# An antibody Fv against 3-oxoadipate enol-lactonase/4-carboxymuconolactone decarboxylase

The target is 3-oxoadipate enol-lactonase/4-carboxymuconolactone decarboxylase from Actinomycetota, possibly a single domain of it. The site is mostly helical and mixes hydrophobic, basic and acidic side chains.

Target sequence: MTRPDGEGLTDQERYDQGMTVRREVLSDAHVDRAIAGTTPLTADFQDFITRVAWGDVWSRPGLDRRSRSVAVLTALIALEHHEELAMHLRAALRNGLTVDEVREVILQSAVYCGVPAANTAFRIAAEVYADAP

Starting Fv: VH: QVQLVQSGAEVKKPGSSVKVSCKASGGSSSSSRISWVRQAPGQGLEYLGEVFVNFNEANYNKKFKGRVTITADKSTSTAYMELSSLRSEDTAVYYCAREQKPTEGEPRSLYYWGQGTMVTVSS VL: DVVMTQSPLSLPVTLGQPASISCRSSQSFSSSYLRSIINWFQQRPGQSPRRLIYKMSNRASGVPDRFSGSGSGTDFTLKISRVEAEDVGVYYCMQDKQGTITFGQGTKLEIK

In silico complex, binder last:
């Protein structure tokens, strides 16, 4: 069984697809900083992320970007990956969530991830969205 | 219904700057990528850049080499395009366009269009 | 930057007959995701442009089914199965590659 999309892509084509998606979700500014910060130590990992996370998973047609954002936010809240949570709170708006919808996601997560995790997520979201002009 | 209303026509001299506004009304506030496209008389469409209103984050067509500045004011739902060091070849109709909200499918830039703003650059 | 090259630039068509507009990119779009950034726009005389086709082959809301888009690699086509008077205008292909949007030169469709 072949994957719905990406069948027959070379590694370079998957990378190019992944970079396009990555820039759409995270912004050009974010990606440019990530590229500028890449070192010989991290280069293979950055290539892996771009091809696999962005080129193979985020690019799939079976779930829309809004829903993918909800899933990512919830997972990051549950696992307490706070730096990535801040990044994906910004990405959520690019993917079409409203601040009100993000509030609902964090409220929903309190039931299943616990009140302390949700409280921290609200603090981080308040910080991220206060930077908006 | 989403509606984009642009500021009125402008006549400018070479070397000066112009700032065109684009006010969005109606529709959802969840997605606010506003793009700018121009069209010289009798010519095709040319992309200038865009702004993501939520974070006032802009991307530019490199062709304009820092002559264009695109900004947004979230509180008034208004985007601005400023083009500096004007030349006669900058004479064009300048359009703003807004993307469709992603909940109606994948984001699709240039979906809702303003009426256009004529900018004439002449000495 | 990706260059989009349209042909023909002028297309006189007899009412009721099919029309076909070609667009060639300077860069190949081999995956279905990369092809999903291929679009077609229509600009009627005196009006702002409007989207006809997105993701290479999907019709935008309110676009008649006589319009269709197709293509692969570097070659993309807009077809009108039966041209009507309201179809007069200029047609643009466009690629939306992250912060770098480029349009074809335009194809002026006229009824002869």
């Amino acid at each position: 069984m072949t994957r719905p999309d990406g069948e027959g892509l070379t590694d370079q084509e998957r990378y190019d697809q992944g970079m396009t998606v990555r820039r759409e979700v995270l912004s050009d500014a974010h990606v440019d900083r990530a590229i500028a910060g890449t070192t010989p130590l991290t280069a293979d990992f950055q290539d892996f992320i771009t091809r696999v996370a962005w080129g193979d998973v985020w690019s799939r047609p079976g779930l829309d970007r809004r829903s993918r954002s909800v899933a990512v936010l919830t997972a990051l809240i549950a696992l307490e990956h706070h730096e990535e949570l801040a990044m994906h709170l910004r990405a959520a708006l690019r993917n079409g969530l409203t601040v009100d919808e993000v509030r609902e996601v964090i409220l929903q997560s309190a039931v299943y991830c616990g009140v302390p995790a949700a409280n921290t997520a609200f603090r981080i979201a308040a910080e991220v969205y206060a930077d908006a002009p | 219904q989403v509606q984009l209303v642009q500021s009125g026509a402008e006549v400018k001299k070479p070397g000066s700057s112009v700032k065109v506004s684009c006010k969005a009304s109606g529709g959802s506030s969840s997605s606010s990528r506003i793009s700018w496209v121009r069209q010289a008389p009798g010519q095709g469409l040319e992309y200038l850049g865009e702004v993501f209103v939520n974070f006032n984050e802009a991307n530019y067509n490199k062709k304009f080499k820092g002559r264009v500045t695109i900004t947004a004011d979230k509180s008034t739902s208004t985007a601005y395009m400023e083009l500096s060091s004007l030349r006669s070849e900058d004479t064009a109709v300048y359009y703003c366009a807004r993307e469709q909200k992603p909940t109606e499918g994948e984001p699709r830039s240039l979906y809702y269009w303003g009426q256009g703003t004529m900018v004439t650059v002449s000495s | 930057d990706v260059v989009m090259t349209q042909s023909p630039l002028s297309l006189p068509v007899t009412l009721g007959q099919p029309a076909s507009i070609s667009c060639r990119s300077s860069q190949s779009f081999s995956s279905s995701y990369l092809r999903s950034i291929i679009n077609w726009f229509q600009q009627r005389p005196g009006q702002s442009p409007r989207r006809l086709i997105y993701k290479m082959s999907n019709r935008a809301s309110g676009v008649p089914d006589r319009f269709s888009g197709s293509g692969s690699g570097t070659d993309f086509t807009l077809k009108i199965s039966r041209v009507e008077a309201e179809d007069v205008g200029v047609y643009y292909c466009m690629q939306d590659k992250q912060g770098t949007i480029t349009f074809g030169q335009g194809t002026k469709l006229e009824i002869k």

All structures and outcomes here are computed predictions, with no binding measurements behind them. Numbering is sequential along each chain. Binder residues are marked heavy or light, and the rest are the target's. Each candidate is built on and compared with the baseline, the best design so far.

## The heavy-chain loops and their light-chain neighbours

Candidate 1 changes heavy F to Y at position 52 and heavy N to F at position 59, for a large predicted loss. In the baseline, heavy F52 rests against L93 and R94, while heavy N59 hydrogen-bonds to D28. The variant cannot be placed reliably, so either change could be responsible.

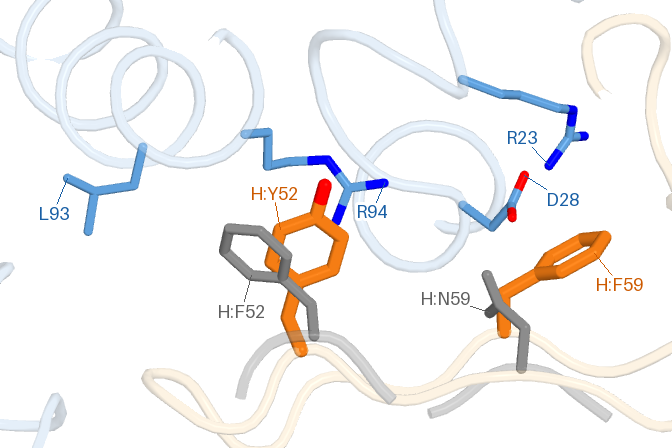
Heavy F to Y at 52 and N to F at 59 near R23, D28, L93 and R94, with old side chains gray, new ones orange and target residues blue. Dashes in these pictures mark polar contacts in a single prediction; the text goes by what most predictions agree on, which may be fewer bonds.

Candidate 2 combines heavy F to W at position 52, light S to T at position 30 and light G to L at position 99. It is far less likely to bind, by the model. Originally, light S30 hydrogen-bonds to E13 and light G99 grazes D28. Every replacement is larger, so crowding is plausible, but the pose is uncertain.

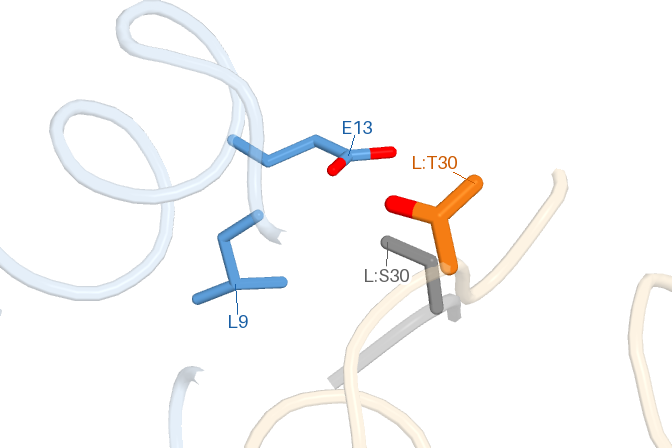
Light S to T at 30 near L9 and E13, overlaid on the baseline pose.

Candidate 3 changes heavy P to Y at position 102 and light Q to K at position 98. The prediction is about level, and neither is kept. Heavy Y102 trades proline's packing against N95 and G96 for contact with R66 and a hydrogen bond to D64. Light K98 still reaches E24 but loses R23.

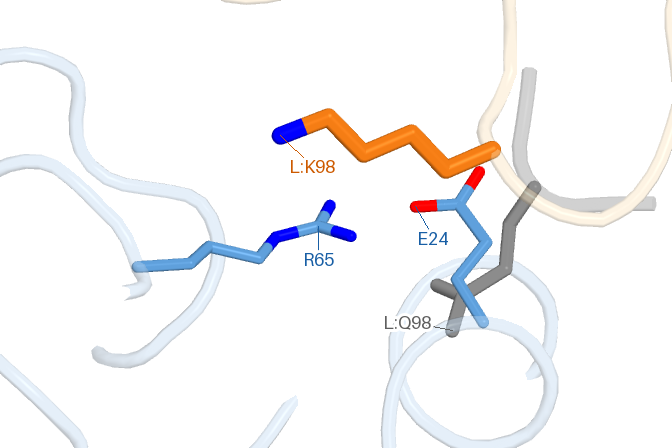
Light Q to K at 98 near E24 and R65, with the old binder overlaid on the new pose.

Candidate 4, with heavy S to Y at position 30 and heavy R to D at position 33, gives a large predicted loss. Heavy S30 originally touches T98, and heavy R33 sits near the similarly charged R94. Reversing that charge might seem helpful, but without a dependable pose its effect remains unexplained.

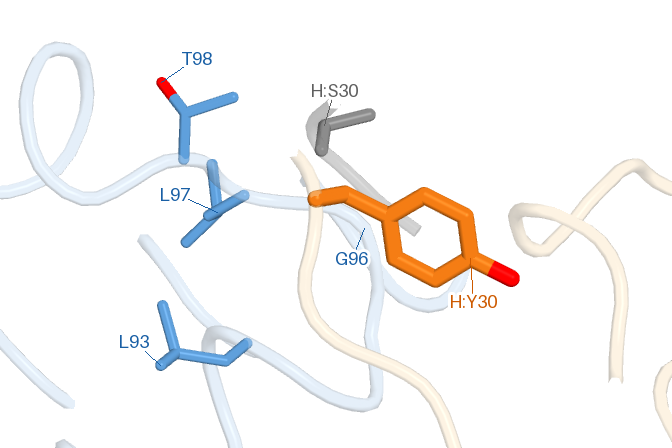
Heavy S to Y at 30 near L93, G96, L97 and T98.

Candidate 5 alters the heavy chain: S to G at position 30, F to M at position 55 and E to S at position 57. Modelled binding becomes far less likely. Baseline heavy F55 lies against R90, L93 and Y129, and heavy E57 forms salt bridges with R90 and R94. Removing both ring and charge may explain why no clear pose emerges.

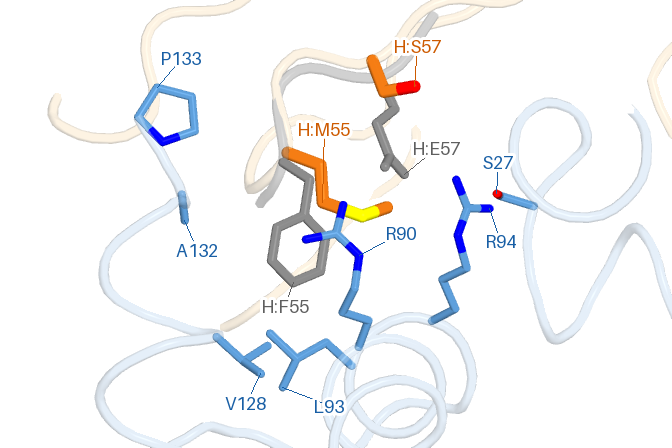
Heavy F to M at 55 and E to S at 57 near R90, L93 and R94, overlaid on the baseline pose.

Candidate 6 changes heavy F to I at position 52 and heavy F to Y at position 55. The predicted loss is large. Both phenylalanines meet L93, where a branched side chain or an added hydroxyl may fit poorly, though the new contacts are unresolved.

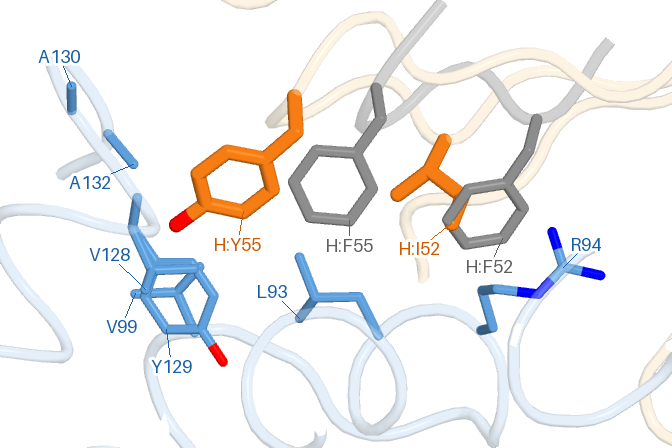
Heavy F to I at 52 and F to Y at 55 near L93, R94 and Y129.

Candidate 7 pairs heavy F to W at position 52 with heavy F to R at position 55, and the model finds it much less likely to bind. Its placement is unreliable, but extra bulk beside L93 and positive charge near R90 are plausible costs. The starting design remains the baseline.

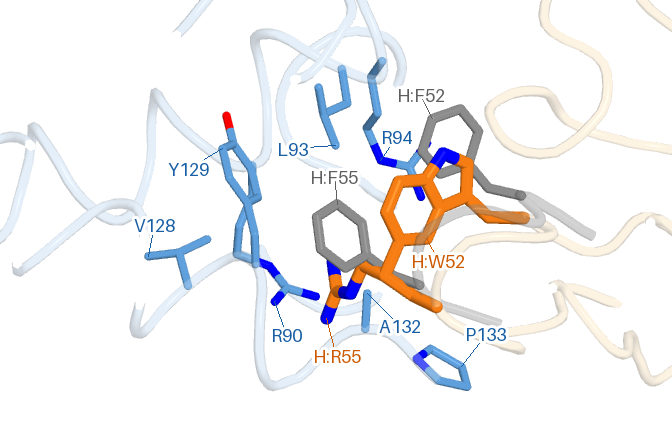
Heavy F to W at 52 and F to R at 55 near R90, L93 and R94, overlaid on the baseline pose.

## The surfaces around L93 and E24

Candidate 8 changes heavy S to N at position 31, heavy N to F at position 54 and light Y to S at position 33. A large predicted gain makes it the baseline. In a shifted pose, heavy N31 hydrogen-bonds to the L97 backbone, where serine had no stable partner. Heavy F54 extends asparagine's contact with L93 to V99, Y129 and A132. Covering this hydrophobic patch may outweigh losing light Y33's contacts around T20 and E24, although no change is tested alone.

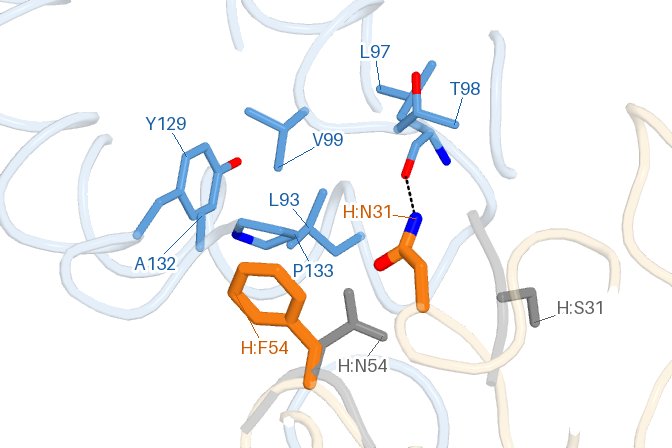
Heavy N to F at 54 and S to N at 31 near L93, L97, V99, Y129 and A132.

Candidate 9, with heavy E to Q at position 57 and heavy N to H at position 59, brings a predicted loss. The pose moves, and heavy H59 still hydrogen-bonds to D28, but neutral heavy Q57 gives up the salt bridges to R90 and R94. The missing charge is the likelier cause.

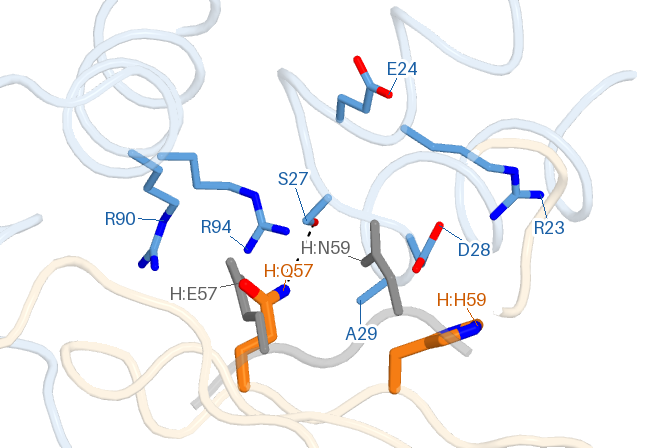
Heavy E to Q at 57 and N to H at 59 near D28, R90 and R94.

Candidate 10 changes light I to K at position 37 and light K to I at position 97. It is more likely to bind, by the model, and becomes the baseline. As the pose shifts, light K37 forms a salt bridge with E24 where isoleucine made no lasting contact, though it also nears the positive R65. Light I97 settles against T20, which lysine only brushed.

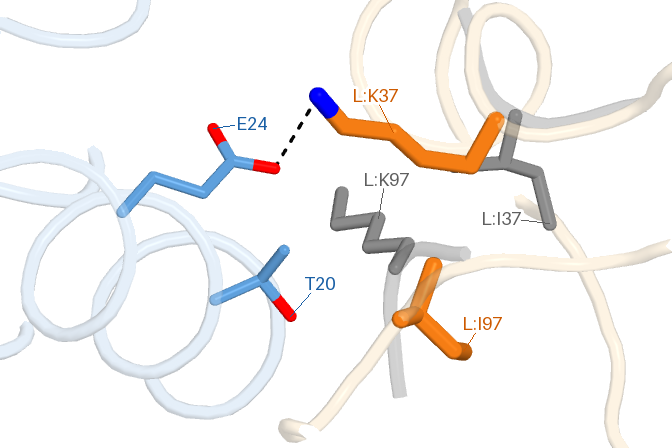
Light I to K at 37 and K to I at 97 near T20 and E24, with the old binder overlaid on the new pose.

## Light CDR1 and the heavy-chain contacts

Candidate 11 combines heavy F to H at position 55 with light S to M at position 30, and the result is a predicted loss. Light M30 touches E13 as serine did. Heavy H55 hydrogen-bonds to the R90 backbone but loses L93, V128 and Y129, suggesting that a polar ring suits this patch less well.

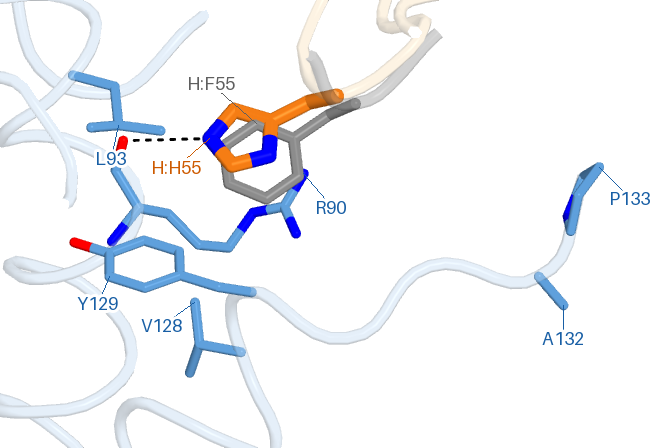
Heavy F to H at 55 near R90, L93, V128 and Y129.

Candidate 12 changes heavy R to H at position 33 and light S to Y at position 33, for a predicted gain, and both carry forward. Heavy H33 hydrogen-bonds to R94, replacing a close approach of like charges. Where serine made only glancing contact, the restored light Y33 lies along Q17, T20 and V21 and hydrogen-bonds to E24 and R65. Either change, or both, may help.

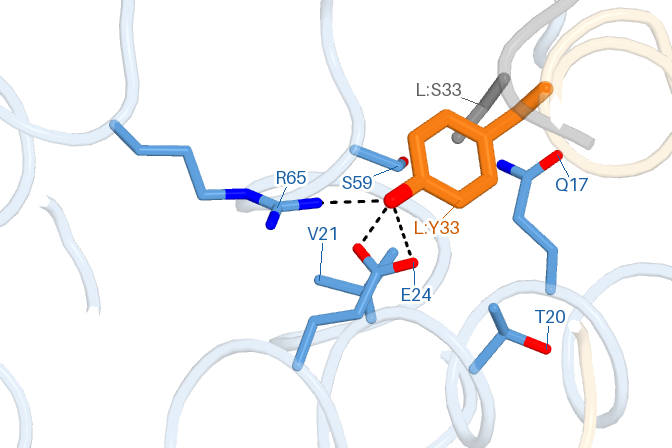
Light S to Y at 33 near Q17, T20, V21, E24 and R65.

Candidate 13, with heavy N to Y at position 59 and light S to M at position 31, is less likely to bind, by the model. Heavy Y59 keeps D28 and adds R23 and S27, but the pose shifts, and light M31 loses serine's contact with L9 and hydrogen bond to Q17. The added packing apparently does not compensate.

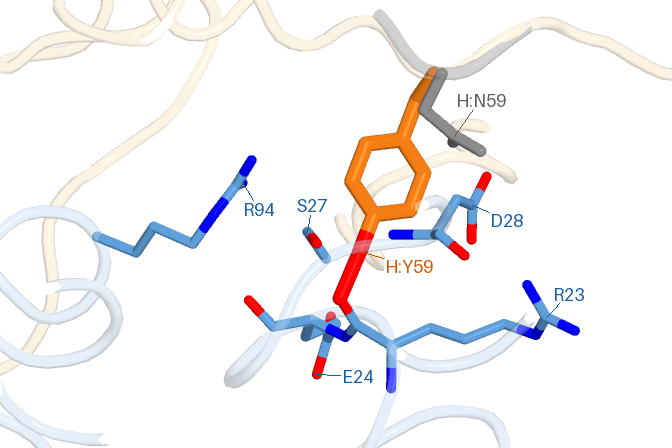
Heavy N to Y at 59 near R23, S27 and D28, with the old binder overlaid on the new pose.

Candidate 14 changes heavy F to T at position 55, light S to N at position 32 and light Y to W at position 33. A large predicted loss follows. Heavy T55 loses the ring's packing, and heavy E57 its salt bridge to R90. Light N32 drops a hydrogen bond to D5, while light W33 still packs but lacks tyrosine's hydrogen bonds.

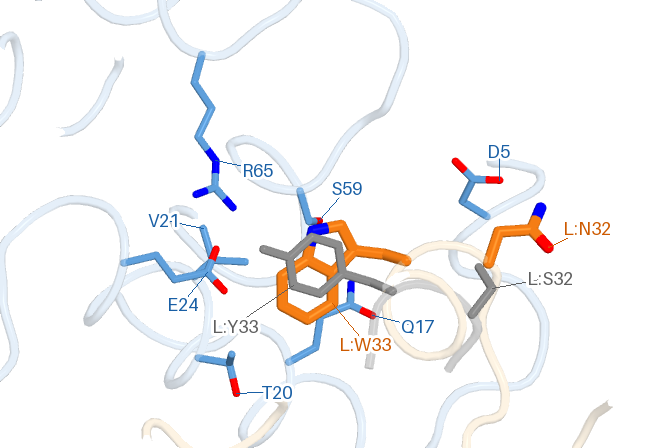
Light S to N at 32 and Y to W at 33 near D5, Q17, E24 and R65.

## The whole interface

Candidate 12 ranks best overall, with a confidently modelled interface and a large predicted gain over the start.

Its sequence: VH: QVQLVQSGAEVKKPGSSVKVSCKASGGSSSNSHISWVRQAPGQGLEYLGEVFVFFNEANYNKKFKGRVTITADKSTSTAYMELSSLRSEDTAVYYCAREQKPTEGEPRSLYYWGQGTMVTVSS VL: DVVMTQSPLSLPVTLGQPASISCRSSQSFSSSYLRSKINWFQQRPGQSPRRLIYKMSNRASGVPDRFSGSGSGTDFTLKISRVEAEDVGVYYCMQDIQGTITFGQGTKLEIK

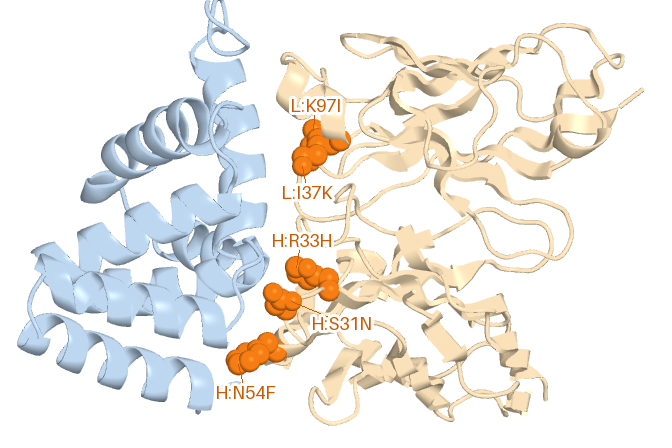
The final complex, with the target pale blue, the binder pale orange and side chains that differ from the start as orange spheres.

Because the changes come in groups, preferences at single positions are inferences. The predictions favor phenylalanines at heavy 52, 54 and 55 around L93, with a negative charge at heavy 57 facing R90 and R94. Modestly sized hydrogen-bonding residues surround them: heavy N31, H33 and N59.

On the light chain, the predictions favor small polar serines at 31 and 32, a tyrosine at 33 that both packs and hydrogen-bonds, a positive charge at 37 for E24, and a hydrophobic side chain at 97 against T20. They disfavor designs that replace heavy F52 or F55, even with other aromatics, neutralize heavy E57, or put a ring at heavy 59.